Interface mutations in a nanobody designed against a Microbacterium nucleoside 2-deoxyribosyltransferase

Target sequence: MLIYIAGPMTGLPEFNYPAFRSAAAELSERGFEVEDPSTNENPTPGDYHGWLRAGLAQLIRCDAVALLDGWEASGGARLEVNVAATLGLRVAPLDAWLAQARQEITA

Starting nanobody (VHH) sequence: EVQLVESGGGLVQPGRSLTLSCAASGFTVSNAFMGWYRQAPGKQRELVAAILNGLILYADSVKGRFTISRDNAKNSIYLQMNSLRPEDTALYYCAADTDYYGDDMYWGQGTQVTVSS

In silico complex, binder last:
């Protein structure tokens, strides 16, 4: 299962990249494959549409979306979630994905 | 012109229920990110529940107690709040992202919910 990580970047320290990397590591430890948009290189610094285009290109290849805290305040994340929902992808908070793996172990 | 009008707040005892309503105009609620947010005195505004397309999300603190719903015919969203607790006391806002352009959203004026004995 290939999971896209969606969350806020703009206006946060280090573009919130540590939160994306941490989420990617935790999801990978649970056996998920991950598309992490914090690894993308924006063609032009400050190019909002180029940033969105790169994230959407990753998203459309994914099966699901994991949401970081604060995603609802980010216009880019809201757009990505709208696209994901329209495509029928499963969308859930990061901790729900991590809890799912824990429940599978206890079964 | 986008407008959001909340109603249904009030003073209730712990364990009781309230239903909040948000009537929208100037856009179609089925096409938008719609959310309920709350802000308690001295705290940051936080997401309570959101609906976007076929997706519904809840804050962990309200899961199993609150239900968001959408009525497309009335162009409205609702928040059914059951088993209310004193920590649910807050000013509750309806919010919408109608065009997915930037971070800004439209906000209602808010409706006060007070849970006290």
């Amino acid at each position: 299962m290939l999971i896209y990580i969606a969350g806020p970047m703009t206006g946060l320290p280090e573009f919130n990249y540590p939160a994306f990397r941490s989420a990617a590591a935790e999801l990978s430890e649970r056996g998920f494959e991950v598309e992490d948009p914090s690894t993308n290189e924006n063609p032009t610094p400050g190019d909002y549409h180029g940033w969105l285009r790169a994230g959407l290109a990753q998203l459309i290849r994914c099966d699901a979306v994991a949401l970081l805290d604060g995603w609802e305040a980010s216009g880019g994340a809201r757009l990505e979630v709208n696209v994901a929902a329209t495509l029928g992808l499963r969308v859930a908070p990061l901790d729900a994905w991590l809890a799912q793996a824990r429940q599978e172990i206890t079964a | 012109e986008v407008q959001l009008v909340e109603s249904g707040g009030g003073l209730v005892q712990p364990g009781r229920s309230l239903t909040l309503s948000c009537a929208a105009s100037g856009f179609t609620v089925s096409n938008a990110f719609m959310g309920w947010y709350r802000q308690a005195p001295g705290k940051q505004r936080e997401l309570v529940a959101a609906i976007l397309n076929g997706l519904i999300l809840y804050a962990d603190s309200v899961k199993g107690r609150f239900t968001i719903s959408r009525d497309n015919a009335k162009n409205s969203i609702y928040l059914q709040m059951n088993s209310l607790r004193p920590e649910d006391t807050a000013l509750y806002y309806c919010a919408a992202d109608t065009d997915y352009y930037g971070d800004d959203m439209y906000w209602g004026q808010g409706t006060q919910v007070t849970v006290s004995s």

The site is a mostly helical surface of the enzyme that includes Trp71, Glu72, Arg78 and Asn82. The nanobody's CDR3 gathers around target Arg78, which forms a salt bridge with binder Asp97, while CDR1 and CDR2 cover the neighbouring surface. All structures and binding effects described here are computed, and none has been measured.

Numbering is sequential along each chain, without an antibody scheme. Mutated residues always belong to the binder, and the residues they contact belong to the target. Each candidate is made from and compared with the current lead, initially the starting design.

The first candidate is Leu55Phe/Tyr100Gln. Leu55 in CDR2 rests on target Val91, and Tyr100 in CDR3 lies across Arg78, Leu79 and Asn82. Computed binding goes down sharply. No reliable pose emerges, so the contacts cannot show which mutation is responsible.

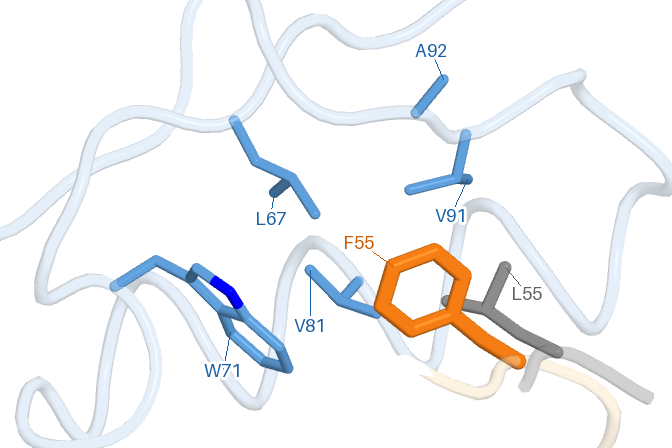
Leu55Phe near target Trp71, Val81 and Val91, with the old side chain gray, the new one orange and target residues blue. Each close-up shows one of several predicted models, with close polar atoms joined by dashes; the description keeps to bonds found in a majority of the models.

Leu57Ile/Tyr100Arg changes the same tyrosine and a CDR2 leucine that touches target Trp71. The pair is predicted to be strongly deleterious, and the binder's placement is uncertain. A positive charge beside target Arg78 may be unfavorable, although the isoleucine could also contribute.

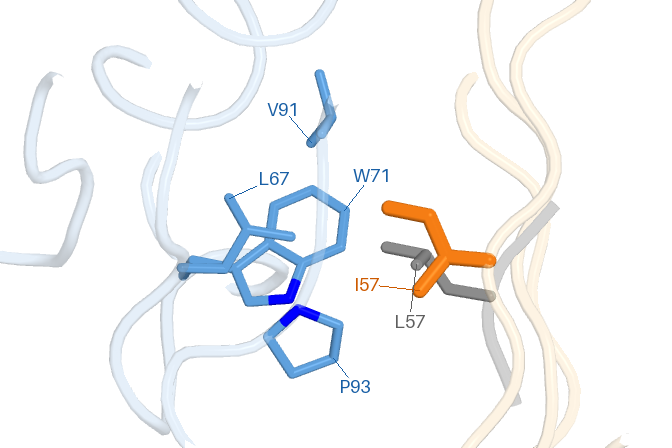
Leu57Ile beside target Leu67, Trp71 and Val91.

Leu52Val/Asn53Arg alters CDR2, where Leu52 contacts target Val81 and Asn82, and Asn53 touches Ala85 and hydrogen-bonds to Thr86. The modelled interaction gets stronger, and this becomes the current lead. Val52 stays against Asn82, while Arg53 keeps the asparagine's contacts and adds a hydrogen bond to Asn82. Elsewhere, binder Asp60 no longer sits near the like-charged target Asp95, though some backbone bonds to Arg78 disappear. Arginine's reach plausibly helps it bridge successive helical turns, but neither mutation is tested alone.

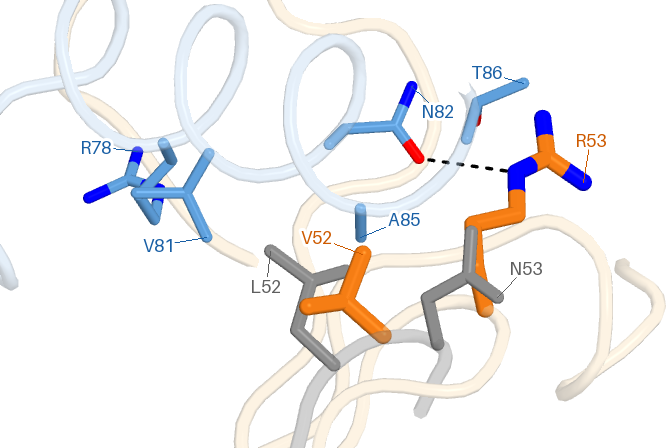
Leu52Val/Asn53Arg with target Val81, Asn82, Ala85 and Thr86.

Val52Phe/Met105Tyr places rings where valine touches target Asn82 and a CDR3 methionine leans on Arg78. It is predicted to weaken binding greatly and yields no dependable pose. Crowding at either position is a possible cause.

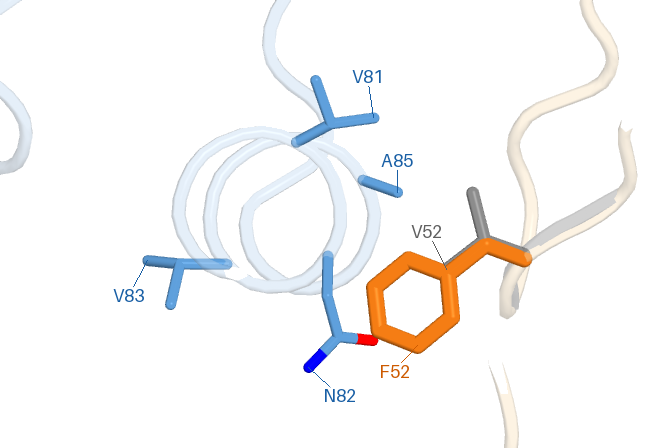
Val52Phe, superposed on the earlier pose, with target Val81, Asn82 and Ala85.

In Arg53Leu/Asp104Arg, the outgoing arginine bonds to target Asn82 and Thr86, while the aspartate only grazes Arg78. Computed binding falls steeply, leaving the binding geometry unresolved. Leucine cannot make those side-chain hydrogen bonds, and the new arginine may repel target Arg78.

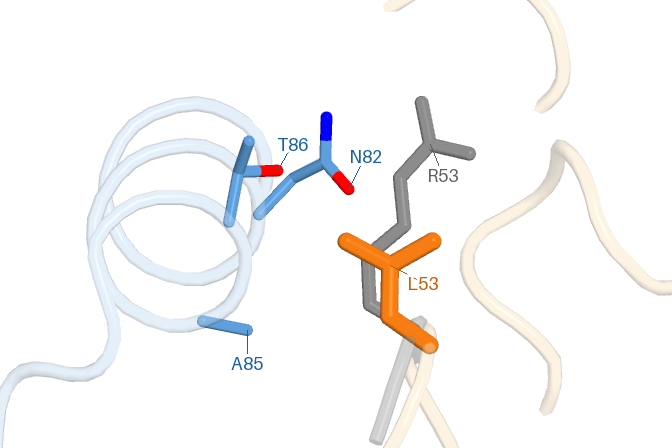
Arg53Leu facing target Asn82, Ala85 and Thr86.

Leu55Asn/Met105Gln replaces the leucine now against target Ala85 and Val91, and the methionine against Arg78. The modelled interaction gets much weaker, with no convincing placement. Polar amides probably substitute poorly for nonpolar packing at one or both positions.

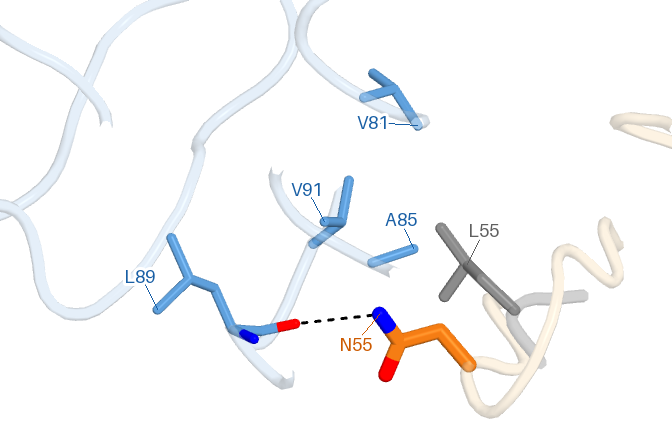
Leu55Asn among target Val81, Ala85, Leu89 and Val91.

Tyr100Ala/Asp103Asn changes the ring spanning target Arg78, Leu79 and Asn82, and an aspartate that hydrogen-bonds to the Gly75 backbone and, through its own backbone, to Arg78. The predicted effect is severely deleterious. Neither new residue holds a steady target contact. Loss of the ring may unseat the loop, though the two effects are not separated here.

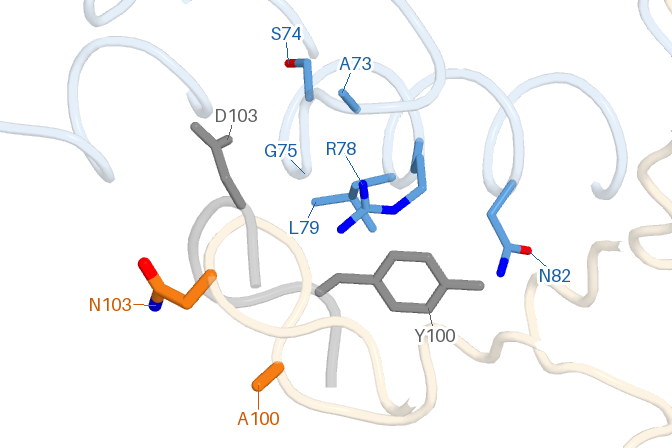
Tyr100Ala/Asp103Asn with target Gly75, Arg78, Leu79 and Asn82.

Tyr101Glu replaces a CDR3 tyrosine that only brushes target His49. This single mutation is predicted to be beneficial and joins the current lead. Glu101 hydrogen-bonds to His49, and neighbouring binder Tyr100 gains a hydrogen bond to Asn82 and a backbone bond to Tyr48. The carboxylate appears to give the histidine a suitable acceptor and help settle the loop.

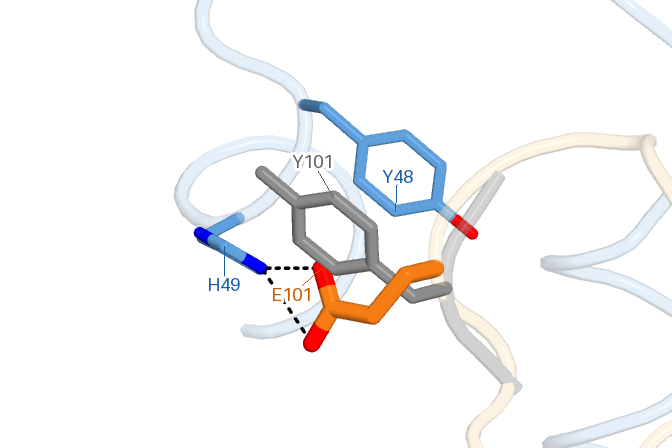
Tyr101Glu next to target Tyr48 and His49.

Phe33Arg/Arg53Leu changes the CDR1 ring resting on target Trp71 and Arg78, together with the arginine bonded to Asn82 and Thr86. Computed binding drops far below that of the current lead, and no trustworthy pose is found. Both candidates containing Leu53 fare badly, but each also introduces a positive charge near target Arg78, so the cause remains ambiguous.

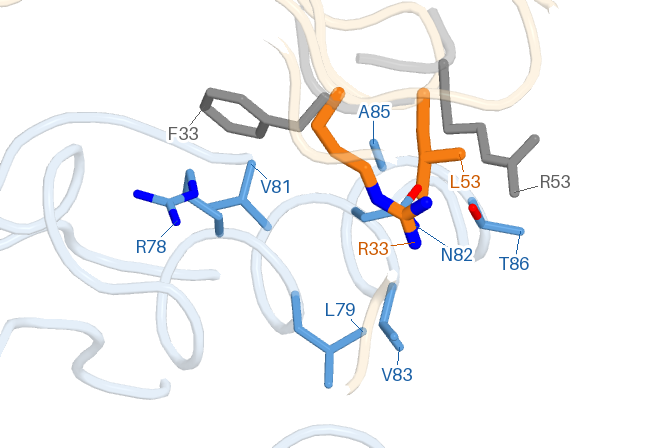
Phe33Arg/Arg53Leu, superposed on the earlier pose, with target Arg78, Asn82 and Thr86.

Leu55Val/Leu57Lys exchanges two leucines, the first touching target Ala85 and Val91, the second Trp71. It is predicted to strengthen binding, and both mutations are carried forward. Val55 sits against Val81 and Val91, while Lys57 keeps the Trp71 contact and forms a salt bridge with Glu72. Binder Asn31 also gains a backbone bond to Asn82, although binder Tyr37 loses its bond to the Glu72 backbone. Lysine seems well suited, offering a hydrocarbon stem to the tryptophan and a charge to the glutamate, but valine may share the credit.

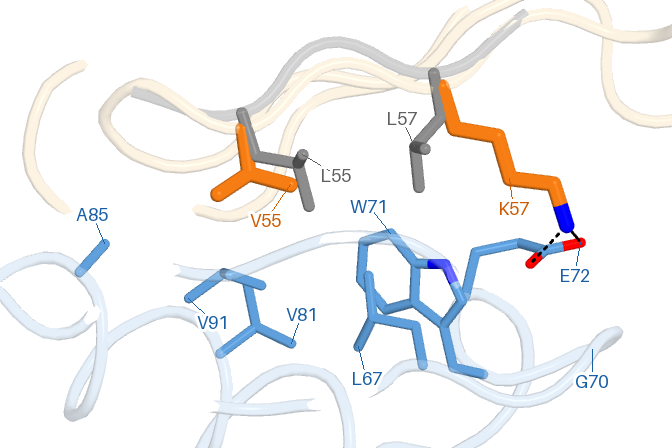
Leu55Val/Leu57Lys, with the earlier binder superposed on the candidate's pose, near target Trp71, Glu72, Val81 and Val91.

Val52His acts on a valine now bordered by target Trp71, Val81 and Asn82. The modelled interaction gets weaker. Histidine retains those neighbours and adds packing against Arg78 and a hydrogen bond to its backbone. However, binder Asn31, Val55 and Lys57 lose contacts with Asn82, Val81 and Trp71, respectively. The larger side chain apparently gains its contacts at the expense of the surrounding fit.

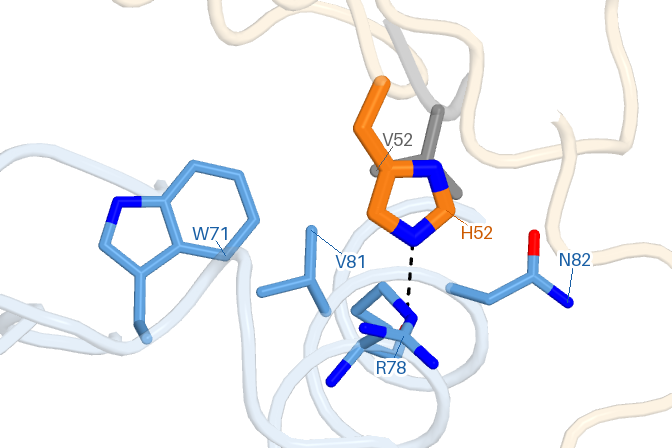
Val52His amid target Trp71, Arg78, Val81 and Asn82.

Phe33Thr/Tyr100Phe alters two aromatic residues: Phe33 contacts target Trp71, Glu72 and Arg78, and Tyr100 engages Tyr48, Arg78, Leu79 and Asn82. A large loss of binding is predicted. Thr33 reaches only Arg78, and Phe100 only Leu79. Threonine is probably too small to span its patch, and phenylalanine lacks a hydroxyl to offer Asn82.

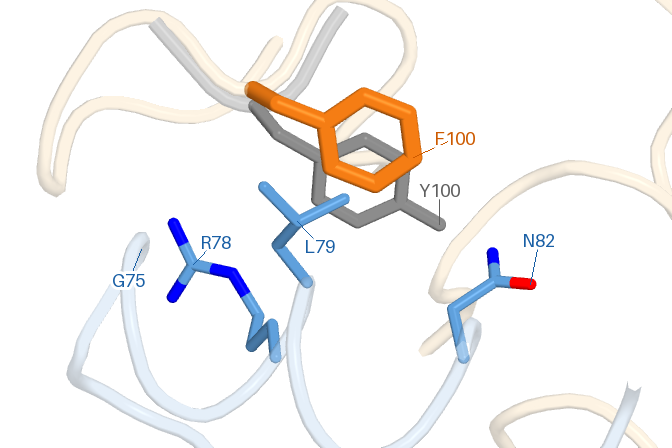
Tyr100Phe with target Arg78, Leu79 and Asn82.

Phe33Tyr/Val52Leu adds a hydroxyl to that same CDR1 ring and restores leucine where valine meets target Trp71, Val81 and Asn82. Computed binding goes down. Tyr33 keeps the ring's contacts, while Leu52 trades Asn82 for Arg78, and the backbone bonds from binder Asn31 and Tyr100 are lost. The resemblance to Val52His suggests excess bulk at position 52, without excluding an effect of the hydroxyl.

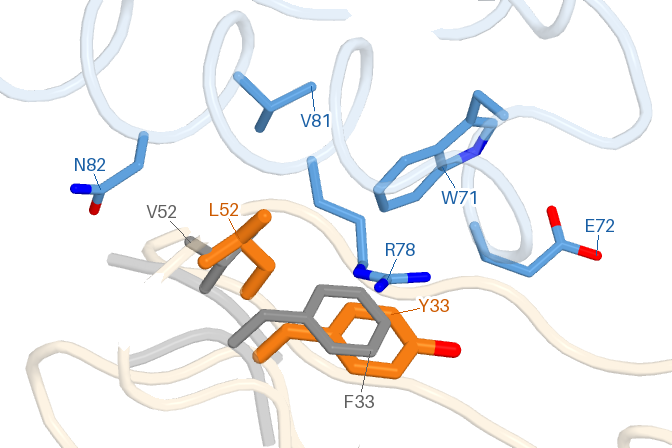
Phe33Tyr/Val52Leu with target Trp71, Glu72, Arg78, Val81 and Asn82.

Phe33Asp/Lys57Tyr replaces two residues that both touch target Trp71 and Glu72. The candidate is predicted to be highly deleterious and cannot be placed with confidence. Likely costs include the loss of the phenyl ring and the salt bridge, along with a new negative charge near Glu72.

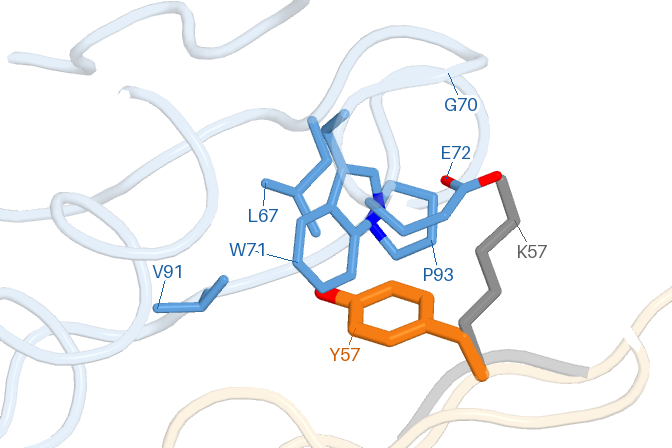
Lys57Tyr, superposed on the earlier pose, near target Trp71 and Glu72.

Val55Tyr/Asp103Asn changes the valine on target Val81 and Val91, and the aspartate bonded to Gly75 and Arg78. The combination is predicted to be neutral, and the current lead is retained. Tyr55 additionally reaches Leu67 and Trp71, but binder Val52 loses Trp71, perhaps offsetting the gain. Asn103 preserves both hydrogen bonds. Tolerance of a ring at 55 and an amide at 103 suggests that losing Tyr100 was the main cost in Leu55Phe/Tyr100Gln and Tyr100Ala/Asp103Asn.

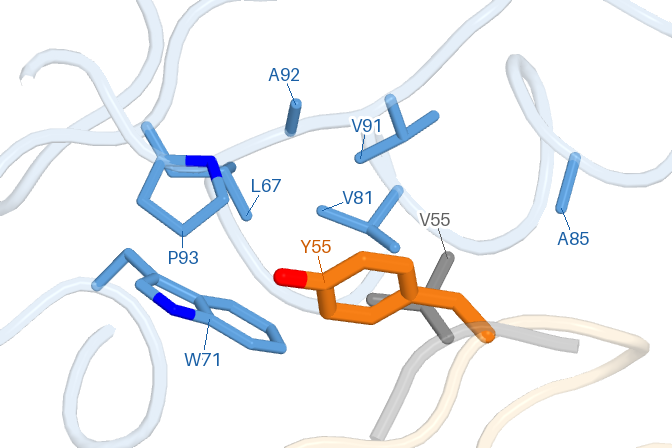
Val55Tyr with target Leu67, Trp71, Val81 and Val91.

Tyr100Ser/Gly102Glu replaces the tyrosine lying over target Arg78, Leu79 and Asn82, and a glycine whose backbone bonds to Tyr48. The modelled interaction becomes far weaker. Ser100 keeps only Leu79 and its backbone bond to Tyr48. Glu102 touches Tyr48 and hydrogen-bonds to Thr10, but binder Glu101 and Asp103 lose their bonds to His49 and Arg78, respectively. The new contacts seem unable to repay the missing ring and disturbed loop.

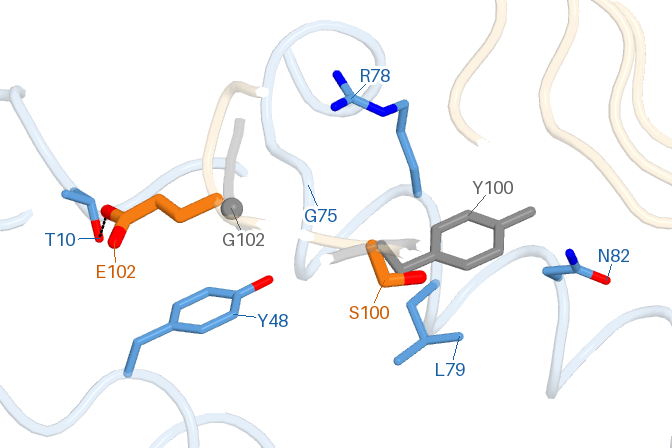
Tyr100Ser/Gly102Glu with target Thr10, Tyr48, Arg78, Leu79 and Asn82.

The best design overall carries Leu52Val/Asn53Arg/Leu55Val/Leu57Lys/Tyr101Glu, and its predicted binding is far stronger than that of the starting nanobody.

Final sequence: EVQLVESGGGLVQPGRSLTLSCAASGFTVSNAFMGWYRQAPGKQRELVAAIVRGVIKYADSVKGRFTISRDNAKNSIYLQMNSLRPEDTALYYCAADTDYEGDDMYWGQGTQVTVSS

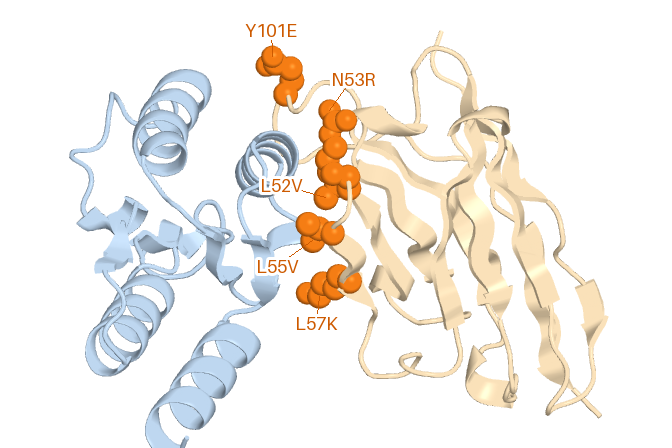
The final complex, with the target pale blue, the binder pale orange and side chains that differ from the start as orange spheres.

The predictions favor a binder that surrounds target Arg78 with Phe33, Asp97, Tyr100 and Met105, supported by hydrogen bonds from aspartate or asparagine at 103. Tyrosine at 100 supplies both a ring and a hydroxyl, and glutamate at 101 extends the interface to target His49. In CDR2, they favor a compact valine at 52, arginine at 53 for target Asn82 and Thr86, a side chain with nonpolar surface at 55, and lysine at 57 for target Trp71 and Glu72. They disfavor extra bulk at 52, new positive charges near target Arg78, and replacement of binder Phe33, Tyr100 or Met105, although most of these preferences are inferred from paired mutations.